A leucine on a loop of alkylmercury lyase, from an unclassified Pseudogymnoascus, lies at the centre of the site considered here, where several hydrophobic side chains of a 64-residue minibinder meet. All structures and changes in binding that follow come from computation, not measurement.

Target sequence: MASPKTIQIQLLYIHDCPLVEAVRAALAASLAGTHVPVTVTETMCDCSSPTLLVNGSDVTGRLRMSTTELSCRLDLPTKEQISAAIRGLDSTSRQH

Starting binder: MRRMIRRILREFYREWHREYGNRASEQEMLTAAFLFLVEEIGGPIEVSVRMVRRMLREIVRELN

This is the structural model for those sequences.
């Protein structure tokens, strides 16, 4: 079965991270406004939590890092960042 | 950093307690506290879940 244009979204989190639900909510809000087919995978792992990847890229633009501690990042992905990542936006191009 | 986080959490708890008192779980308070930290700090830093939970318990004891 082939899904040639499906966007791959991955939510990575540590156990008991209190911020994961906020990211789930932001993602759901972004998806409600799109008709692009997506696949969402949630993975519990030892990582900076929460991390949202769209086609392998962190929507915040932060380089991917591994961690061995139970900590939460305070730079959460926003609805705008998620929406821009889904569109594949070249963020530096603007009309004048 | 630890002193700033405690100060922010103390402000958070005063508002939280006034609004919810004893009706919300510790996990709900922890979640709200982290969202408050995101709003107040919002930078690329990581904060220990255990540290925040401990600080909140200390603040609850201090202000009760």
């Amino acid at each position: 079965m082939a899904s040639p244009k499906t966007i791959q979204i991955q939510l990575l989190y540590i156990h008991d991270c209190p911020l994961v639900e906020a990211v789930r909510a932001a993602l759901a809000a972004s998806l409600a406004g799109t008709h692009v087919p997506v696949t969402v995978t949630e993975t519990m792992c030892d990582c900076s939590s929460p991390t949202l990847l769209v086609n392998g890229s962190d929507v915040t633009g932060r380089l991917r890092m591994s961690t061995t501690e139970l900590s939460c990042r305070l730079d959460l992905p926003t609805k705008e960042q998620i929406s821009a990542a889904i569109r594949g936006l070249d963020s530096t191009s603007r009309q004048h | 950093m630890r002193r700033m986080i405690r100060r922010i959490l103390r402000e958070f708890y005063r508002e939280w307690h006034r609004e919810y008192g004893n009706r919300a779980s510790e996990q709900e308070m922890l979640t709200a506290a982290f969202l408050f930290l995101v709003e107040e700090i919002g930078g690329p830093i990581e904060v220990s879940v255990r540290m925040v939970r401990r600080m909140l318990r200390e603040i609850v004891r201090e202000l009760n």

That leucine is target L74. The binder's second helix covers it and nearby target P18, L19 and L76, while a loop and short strand form backbone hydrogen bonds with target L70, C72, L74 and D75. Each step mutates the best design so far and is compared with it. Mutations always refer to the binder.

Does L30Y+L37D+G42R make the binder less effective at binding the target? Yes, it is predicted to be far less effective, and the starting design stays. No reliable pose emerges. Helix residue L30 and loop residue G42 only graze the target, but L37 rests on target L74. Putting a charged aspartate against that leucine is a plausible cause, though the mutations are not tested separately.

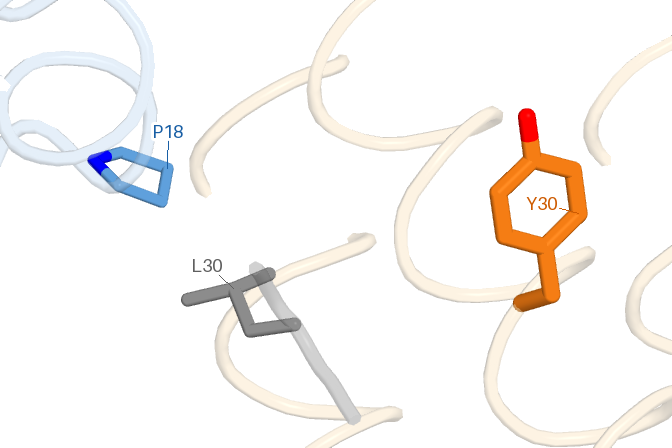
L30Y near target P18, laid onto the earlier pose, with the old side chain gray, the new one orange and the target blue. Here and below, any dashes link polar atoms that lie close in one sampled model; a bond that most other predictions lack is treated as absent in the text.

Does F34W+E46Q+V47I+S48R enhance binding? Yes, predicted binding improves, and all four mutations carry forward. In the helix, the larger W34 keeps phenylalanine's contacts with target P18, L19 and C72 and also reaches L74. On the strand, R48 gains a salt bridge to target E69, while I47 preserves valine's contacts. Q46 gives up a salt bridge to target R62 and a hydrogen bond to S71, and binder T31 slips off target P18. The added packing and new charge pair may outweigh these losses.

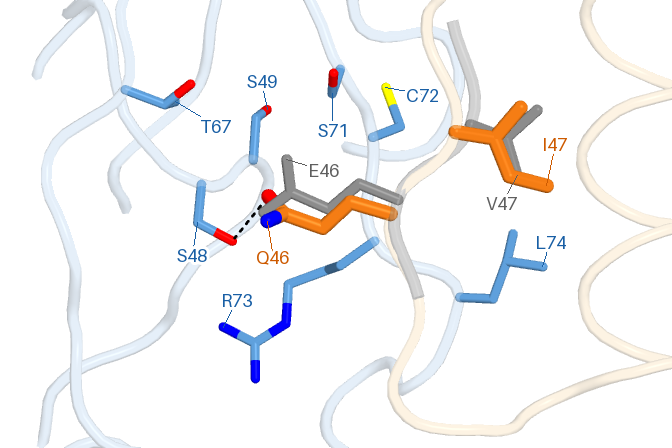
E46Q and V47I with target S48, S71, C72, R73 and L74.

Does I41R+Q46F+I47V weaken the interaction? Yes, the prediction is much weaker, with no dependable pose, and the step 2 design stays. I41 covers target L74 from the helix, a poor setting for arginine's charge. Phenylalanine cannot replace the hydrogen bond from Q46 to target S48. Either seems a likelier culprit than V47, which the starting design accommodates.

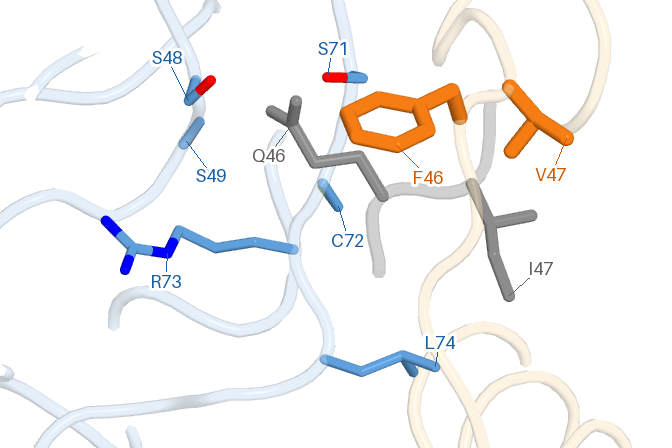
Q46F and I47V with target S48, C72, R73 and L74.

Does W34F+I45F+R48S make the binder bind better? No, it is predicted to bind worse and is dropped. F34 no longer reaches target L74, and binder S48 loses the salt bridge to target E69, undoing two contacts gained in step 2. Loop residue F45 keeps the backbone bond to target L74 but adds nothing. Elsewhere, binder V49 leaves target S71 and binder R53 loses its salt bridge to target D16, so the cost may be spread widely.

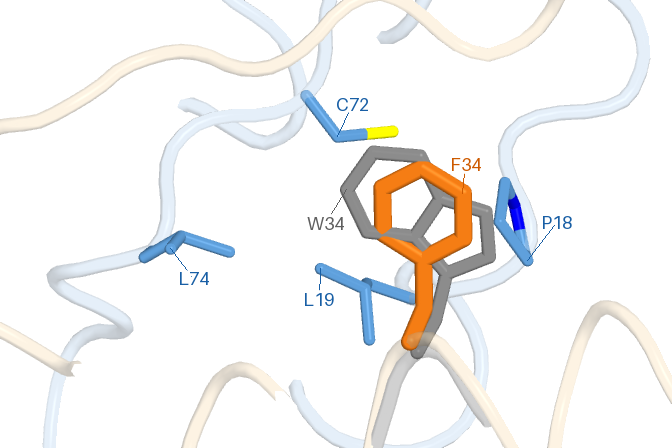
W34F with target P18, L19, C72 and L74.

Does the L35G+R48N+R53V variant hold on as well as before? No, its predicted hold is weaker, and it is set aside. Glycine removes the helix side chain that lies against target L19. N48 exchanges the salt bridge for hydrogen bonds to target E69 and the backbone of L70. In the third helix, V53 cannot pair with target D16 as arginine does. The new hydrogen bonds apparently do not repay these losses.

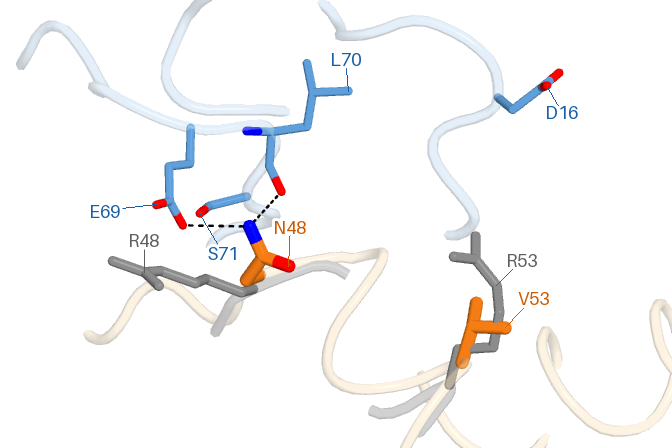
R48N and R53V with target D16, E69, L70 and S71.

How does L35V+L37D+I47T compare with the best design so far? It probably performs far worse, yields no trustworthy pose, and is discarded. Valine shortens the side chain facing target L19, while aspartate and threonine bring polar groups to two positions that cover target L74. All three plausibly erode the hydrophobic interface. L37D also appears in step 1, though again with other mutations.

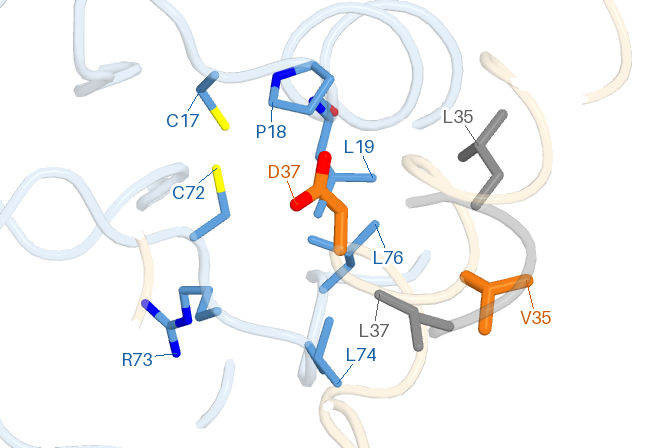
L35V and L37D laid onto the earlier pose, near target P18, L19, L74 and L76.

Does P44S+Q46E+R48S make the binder less effective? Yes, predicted binding falls, and the step 2 design remains. Loop residue P44 leans on target R62, which serine hardly reaches. E46 regains a hydrogen bond to target S71 but forms no salt bridge here, and binder S48 again forfeits the pairing with target E69. The acid may add little without a positive partner.

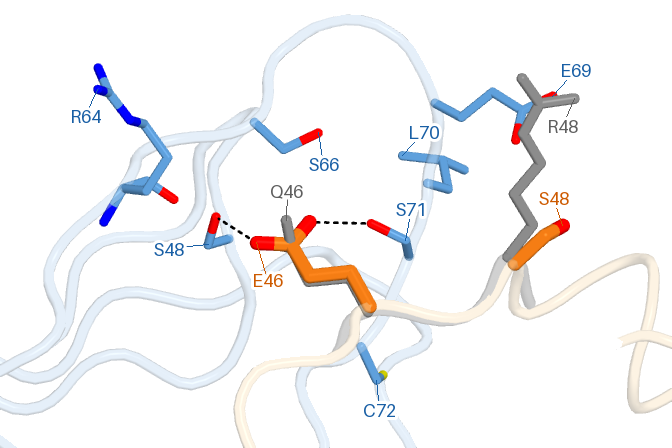
Q46E and R48S with target S48, R64, E69 and S71.

Does E39K+P44D+Q46D enhance binding? Yes, it is predicted to, and this becomes the best design so far. D44 keeps proline's contact with target R62, and both new aspartates form salt bridges with target R62 and R64. D46 also retains the hydrogen bond to target S48, though it stops packing on R73. Matching two acids to two arginines probably explains the gain, despite D44 lying near the like charge of target D75. Helix position 39 makes no lasting contact before or after. In this design, binder R48 and R53 only brush their former partners.

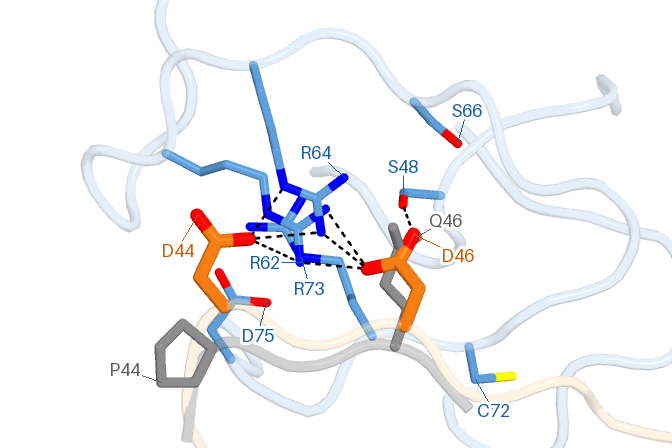
P44D and Q46D with target S48, R62, R64 and D75.

Does L37H+D44N+R53N weaken the interaction? Yes, greatly by prediction, so the step 8 design stays. No convincing pose is found. Asparagine resembles D44 in shape but lacks the charge that pairs with target R62 and R64. L37 and R53 now have only marginal target contact, which points toward position 44, although histidine could also disturb the binder's own packing.

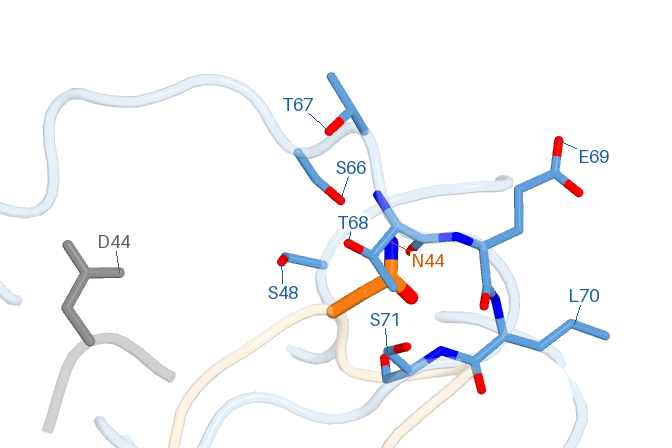
D44N laid onto the earlier pose, with target S48 and S66 through S71 drawn.

Does G43H+D44Q+R48F improve binding? No, predicted binding is far worse, without a settled pose, and the variant is dropped. Glutamine also removes the charge at 44. Loop residue G43 bonds to the backbone of target D75, and histidine may not adopt glycine's geometry. F48 replaces an arginine that now scarcely meets the target, so its part is unclear.

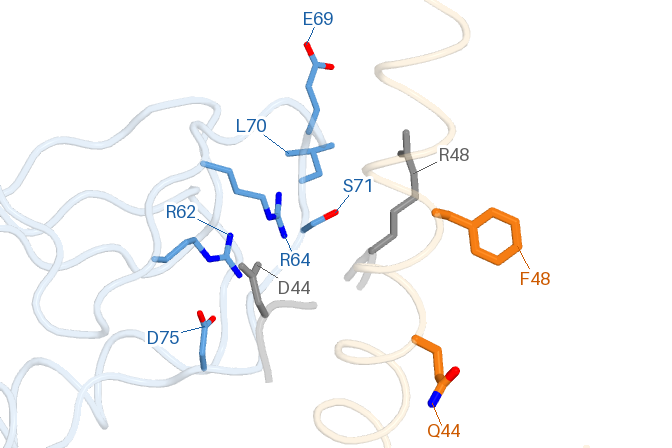
R48F and D44Q laid onto the earlier pose, near target R62, R64, E69 and D75.

Does T31Y+L37V+V38I+I45V hold on as well as before? No, it is expected to hold far less well and is not kept. The mutations look mostly mild, yet no credible pose results. V38 fits among target L19, L74 and L76, where an extra carbon may crowd, as might tyrosine beside target P18. The valines shorten two side chains near target L74. The old contacts cannot single out a cause.

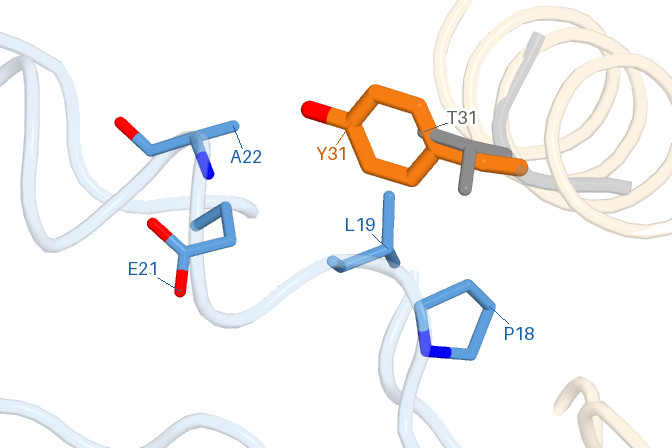
T31Y laid onto the earlier pose, near target P18, L19, E21 and A22.

How does V38K+I41V+I47V compare with the best design so far? It probably falls far short, has no reliable pose, and is discarded. Lysine puts a charge at a position surrounded by three target leucines, where burying it would be costly. Trimming I41 and I47 may further thin the cover over target L74.

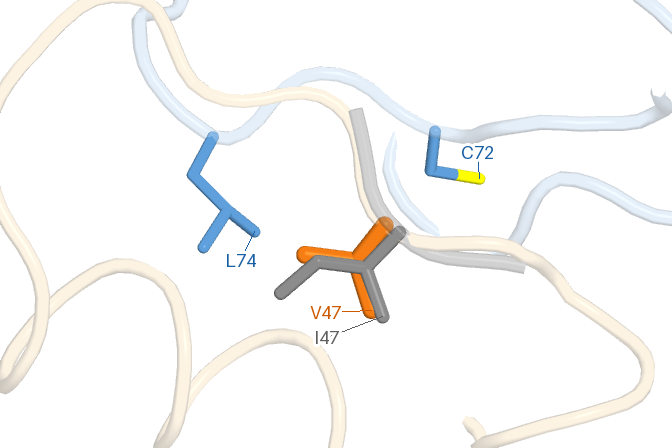
I47V with target C72 and L74.

Does G42A+D44R+I47L make the binder less effective? Yes, far less by prediction, with no well-defined pose, so step 8 still stands. R44 places a positive charge where aspartate pairs with target R62 and R64. Alanine may restrict the loop at 42, and leucine, generally less suited to strands than isoleucine, may unsettle the backbone pairing with target C72.

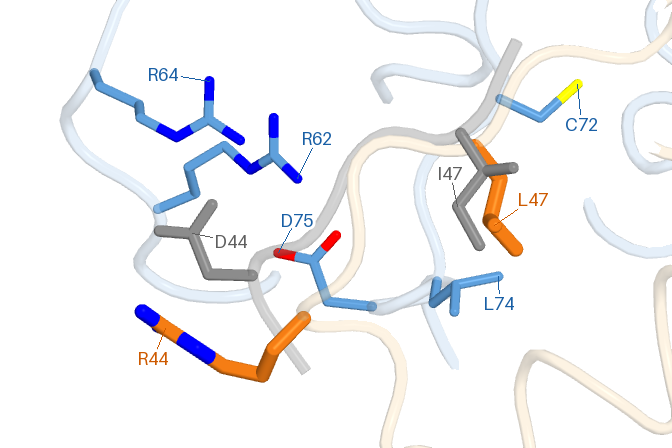
D44R and I47L laid onto the earlier pose, near target R62, R64, C72, L74 and D75.

Does L37F+I45A+R48N enhance binding? No, predicted binding drops sharply, and the variant is left behind. Locally little looks amiss: F37 gains packing on target L74, A45 keeps both its packing and its backbone bond there, and N48 is as peripheral as arginine. However, binder D44 loses its hold on target R62, and binder D46 now lies near the negative target D75. The loop may have shifted, but the contacts do not fully explain so large a loss.

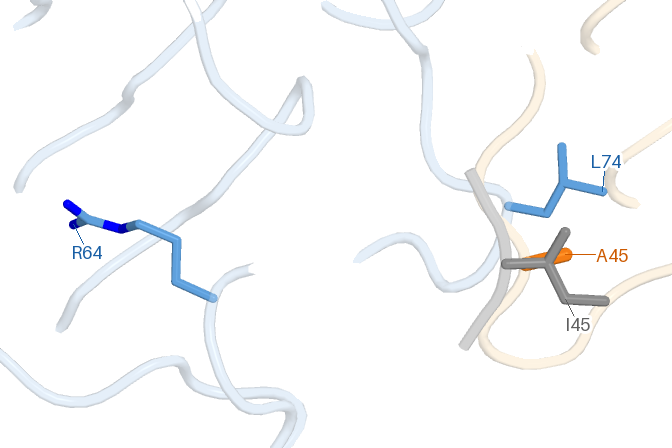
I45A with target R64 and L74.

Does M1Q+W34F+D44R weaken the interaction? Yes, it is predicted to, and is not adopted. Position 1 stays clear of the target, and F34 again loses target L74, although binder L37 now packs there. R44 finds a salt bridge with target D75 and a hydrogen bond to the backbone of T60, but gives up the bridges to R62 and R64. The new partners seem not to make up for these and the smaller ring.

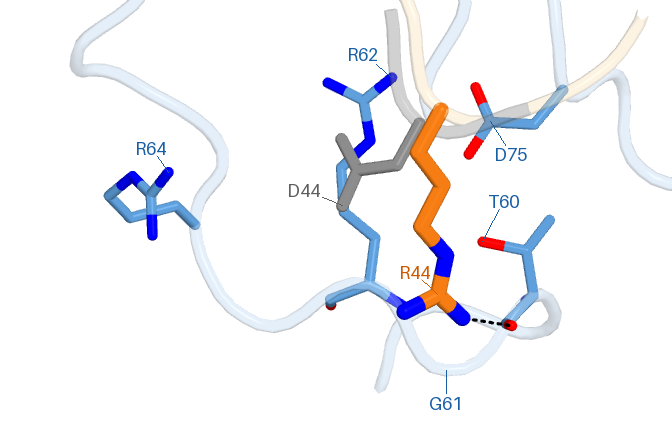
D44R with target T60, R62, R64 and D75.

Does L30R+A32G+R53Y make the binder bind better? Yes, predicted binding goes up, and all three mutations carry forward. Where R53 only skims target D16, Y53 forms a hydrogen bond to its backbone, and nearby binder V49 gains packing on target L70. In the second helix, R30 just brushes target P18, and position 32 stays out of contact. Better anchoring at the start of the third helix is a reasonable explanation, but tyrosine is not tested alone.

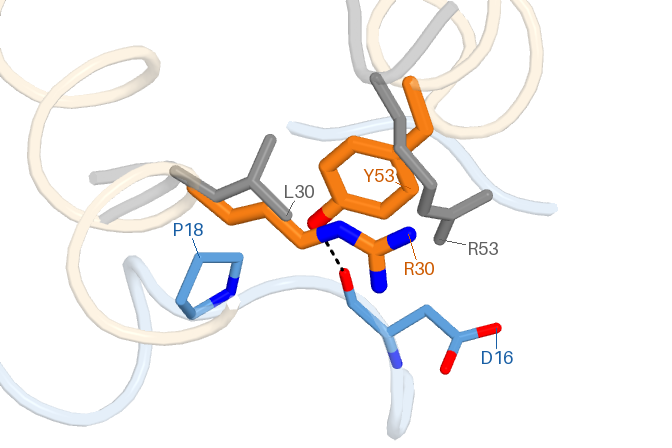
R53Y and L30R with target D16 and P18.

Does L35E+I45R+D46R hold on as well as before? No, the modelled hold is far weaker, and the step 16 design stays. E35 largely loses leucine's contact with target L19. R46 keeps the hydrogen bond to target S48 and packs on R73, but cannot form salt bridges with R62 and R64. R45 retains its backbone bond and lies against target L74. Lost hydrophobic packing and a reversed charge probably both contribute.

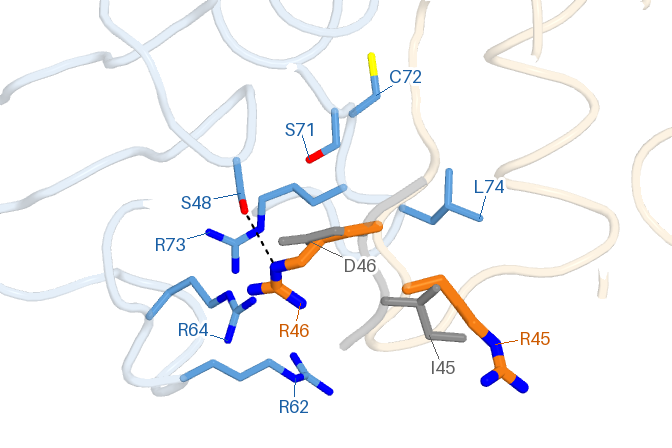
D46R and I45R with target S48, R62, R64, R73 and L74.

How does D44E+I45F+R48E compare with the best design so far? It probably does far worse, gives no dependable pose, and is dropped. Glutamate preserves the charge at 44, but its extra length may misplace it among target R62, R64 and D75. E48 could be repelled by target E69, and F45 adds bulk that brought no new contact in step 4. Keeping the charge at 44 is evidently not enough in this combination.

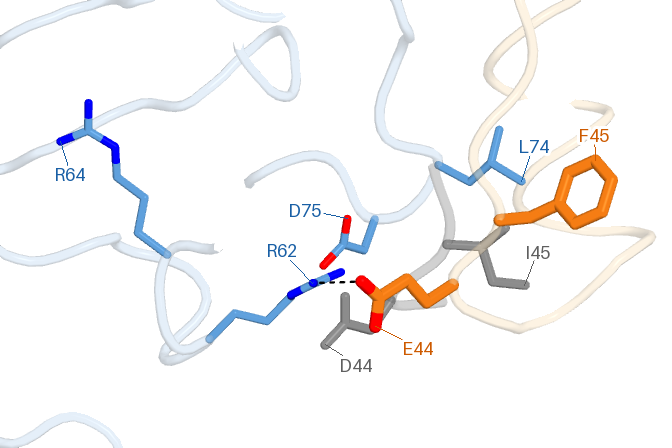
I45F and D44E with target R62, R64, L74 and D75.

Does W34F+D44R+I47V make the binder less effective? Yes, it is predicted to be far less effective and is not kept. F34 loses target L74, and R44 touches target T60, R62 and D75 without any salt bridge. V47 keeps isoleucine's contacts. Although binder L37 gains packing on target L74, binder T31 and V49 leave target P18 and D16, suggesting a broader loosening.

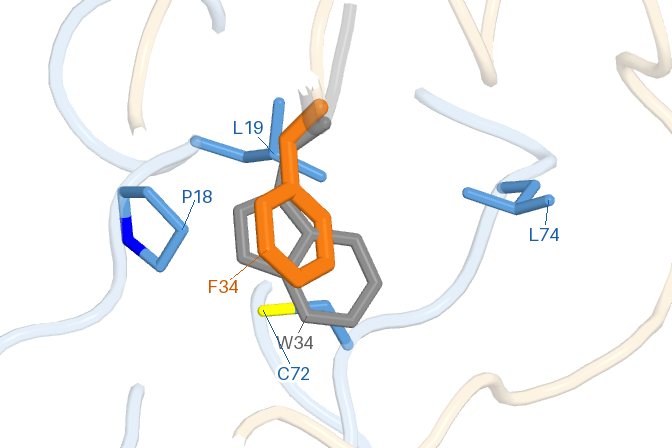
W34F with target P18, L19, C72 and L74.

The best design overall comes from step 16. It has a confidently modelled interface and is predicted to bind far better than the starting design.

Final binder: MRRMIRRILREFYREWHREYGNRASEQEMRTGAWLFLVKEIGGDIDIRVRMVYRMLREIVRELN

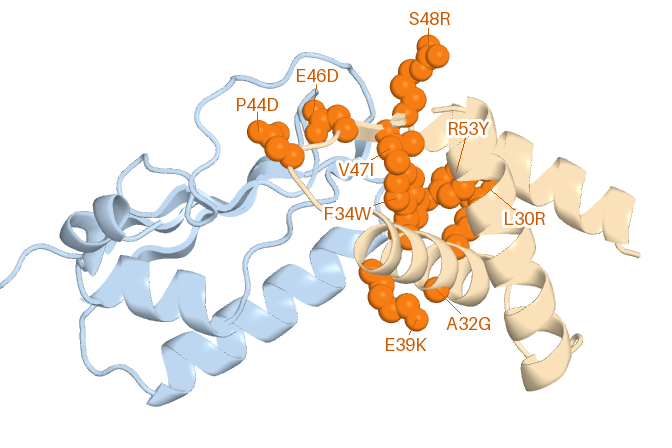
The whole final complex, with the target pale blue, the binder pale orange and side chains that differ from the start as orange spheres.

The predictions favor a hydrophobic face over target P18, L19, L74 and L76. On the binder, that means tryptophan at 34 to span P18 to L74, a compact valine at 38, and aliphatic side chains at 35, 37, 41 and 47, with threonine at 31 on the edge. Beside this face, binder G43, I45, I47 and V49 supply backbone hydrogen bonds to target D75, L74, C72 and L70.

Around that core, the predictions favor short acids at binder 44 and 46 to meet target R62 and R64, and tyrosine at 53 to reach the backbone of target D16. Arginine at 48 is retained, though its salt bridge does not persist. They disfavor charges on the hydrophobic face, a smaller ring at 34, replacing the loop glycines, and neutralizing or reversing the aspartates. Because every step changes several residues, each preference is an inference from combinations.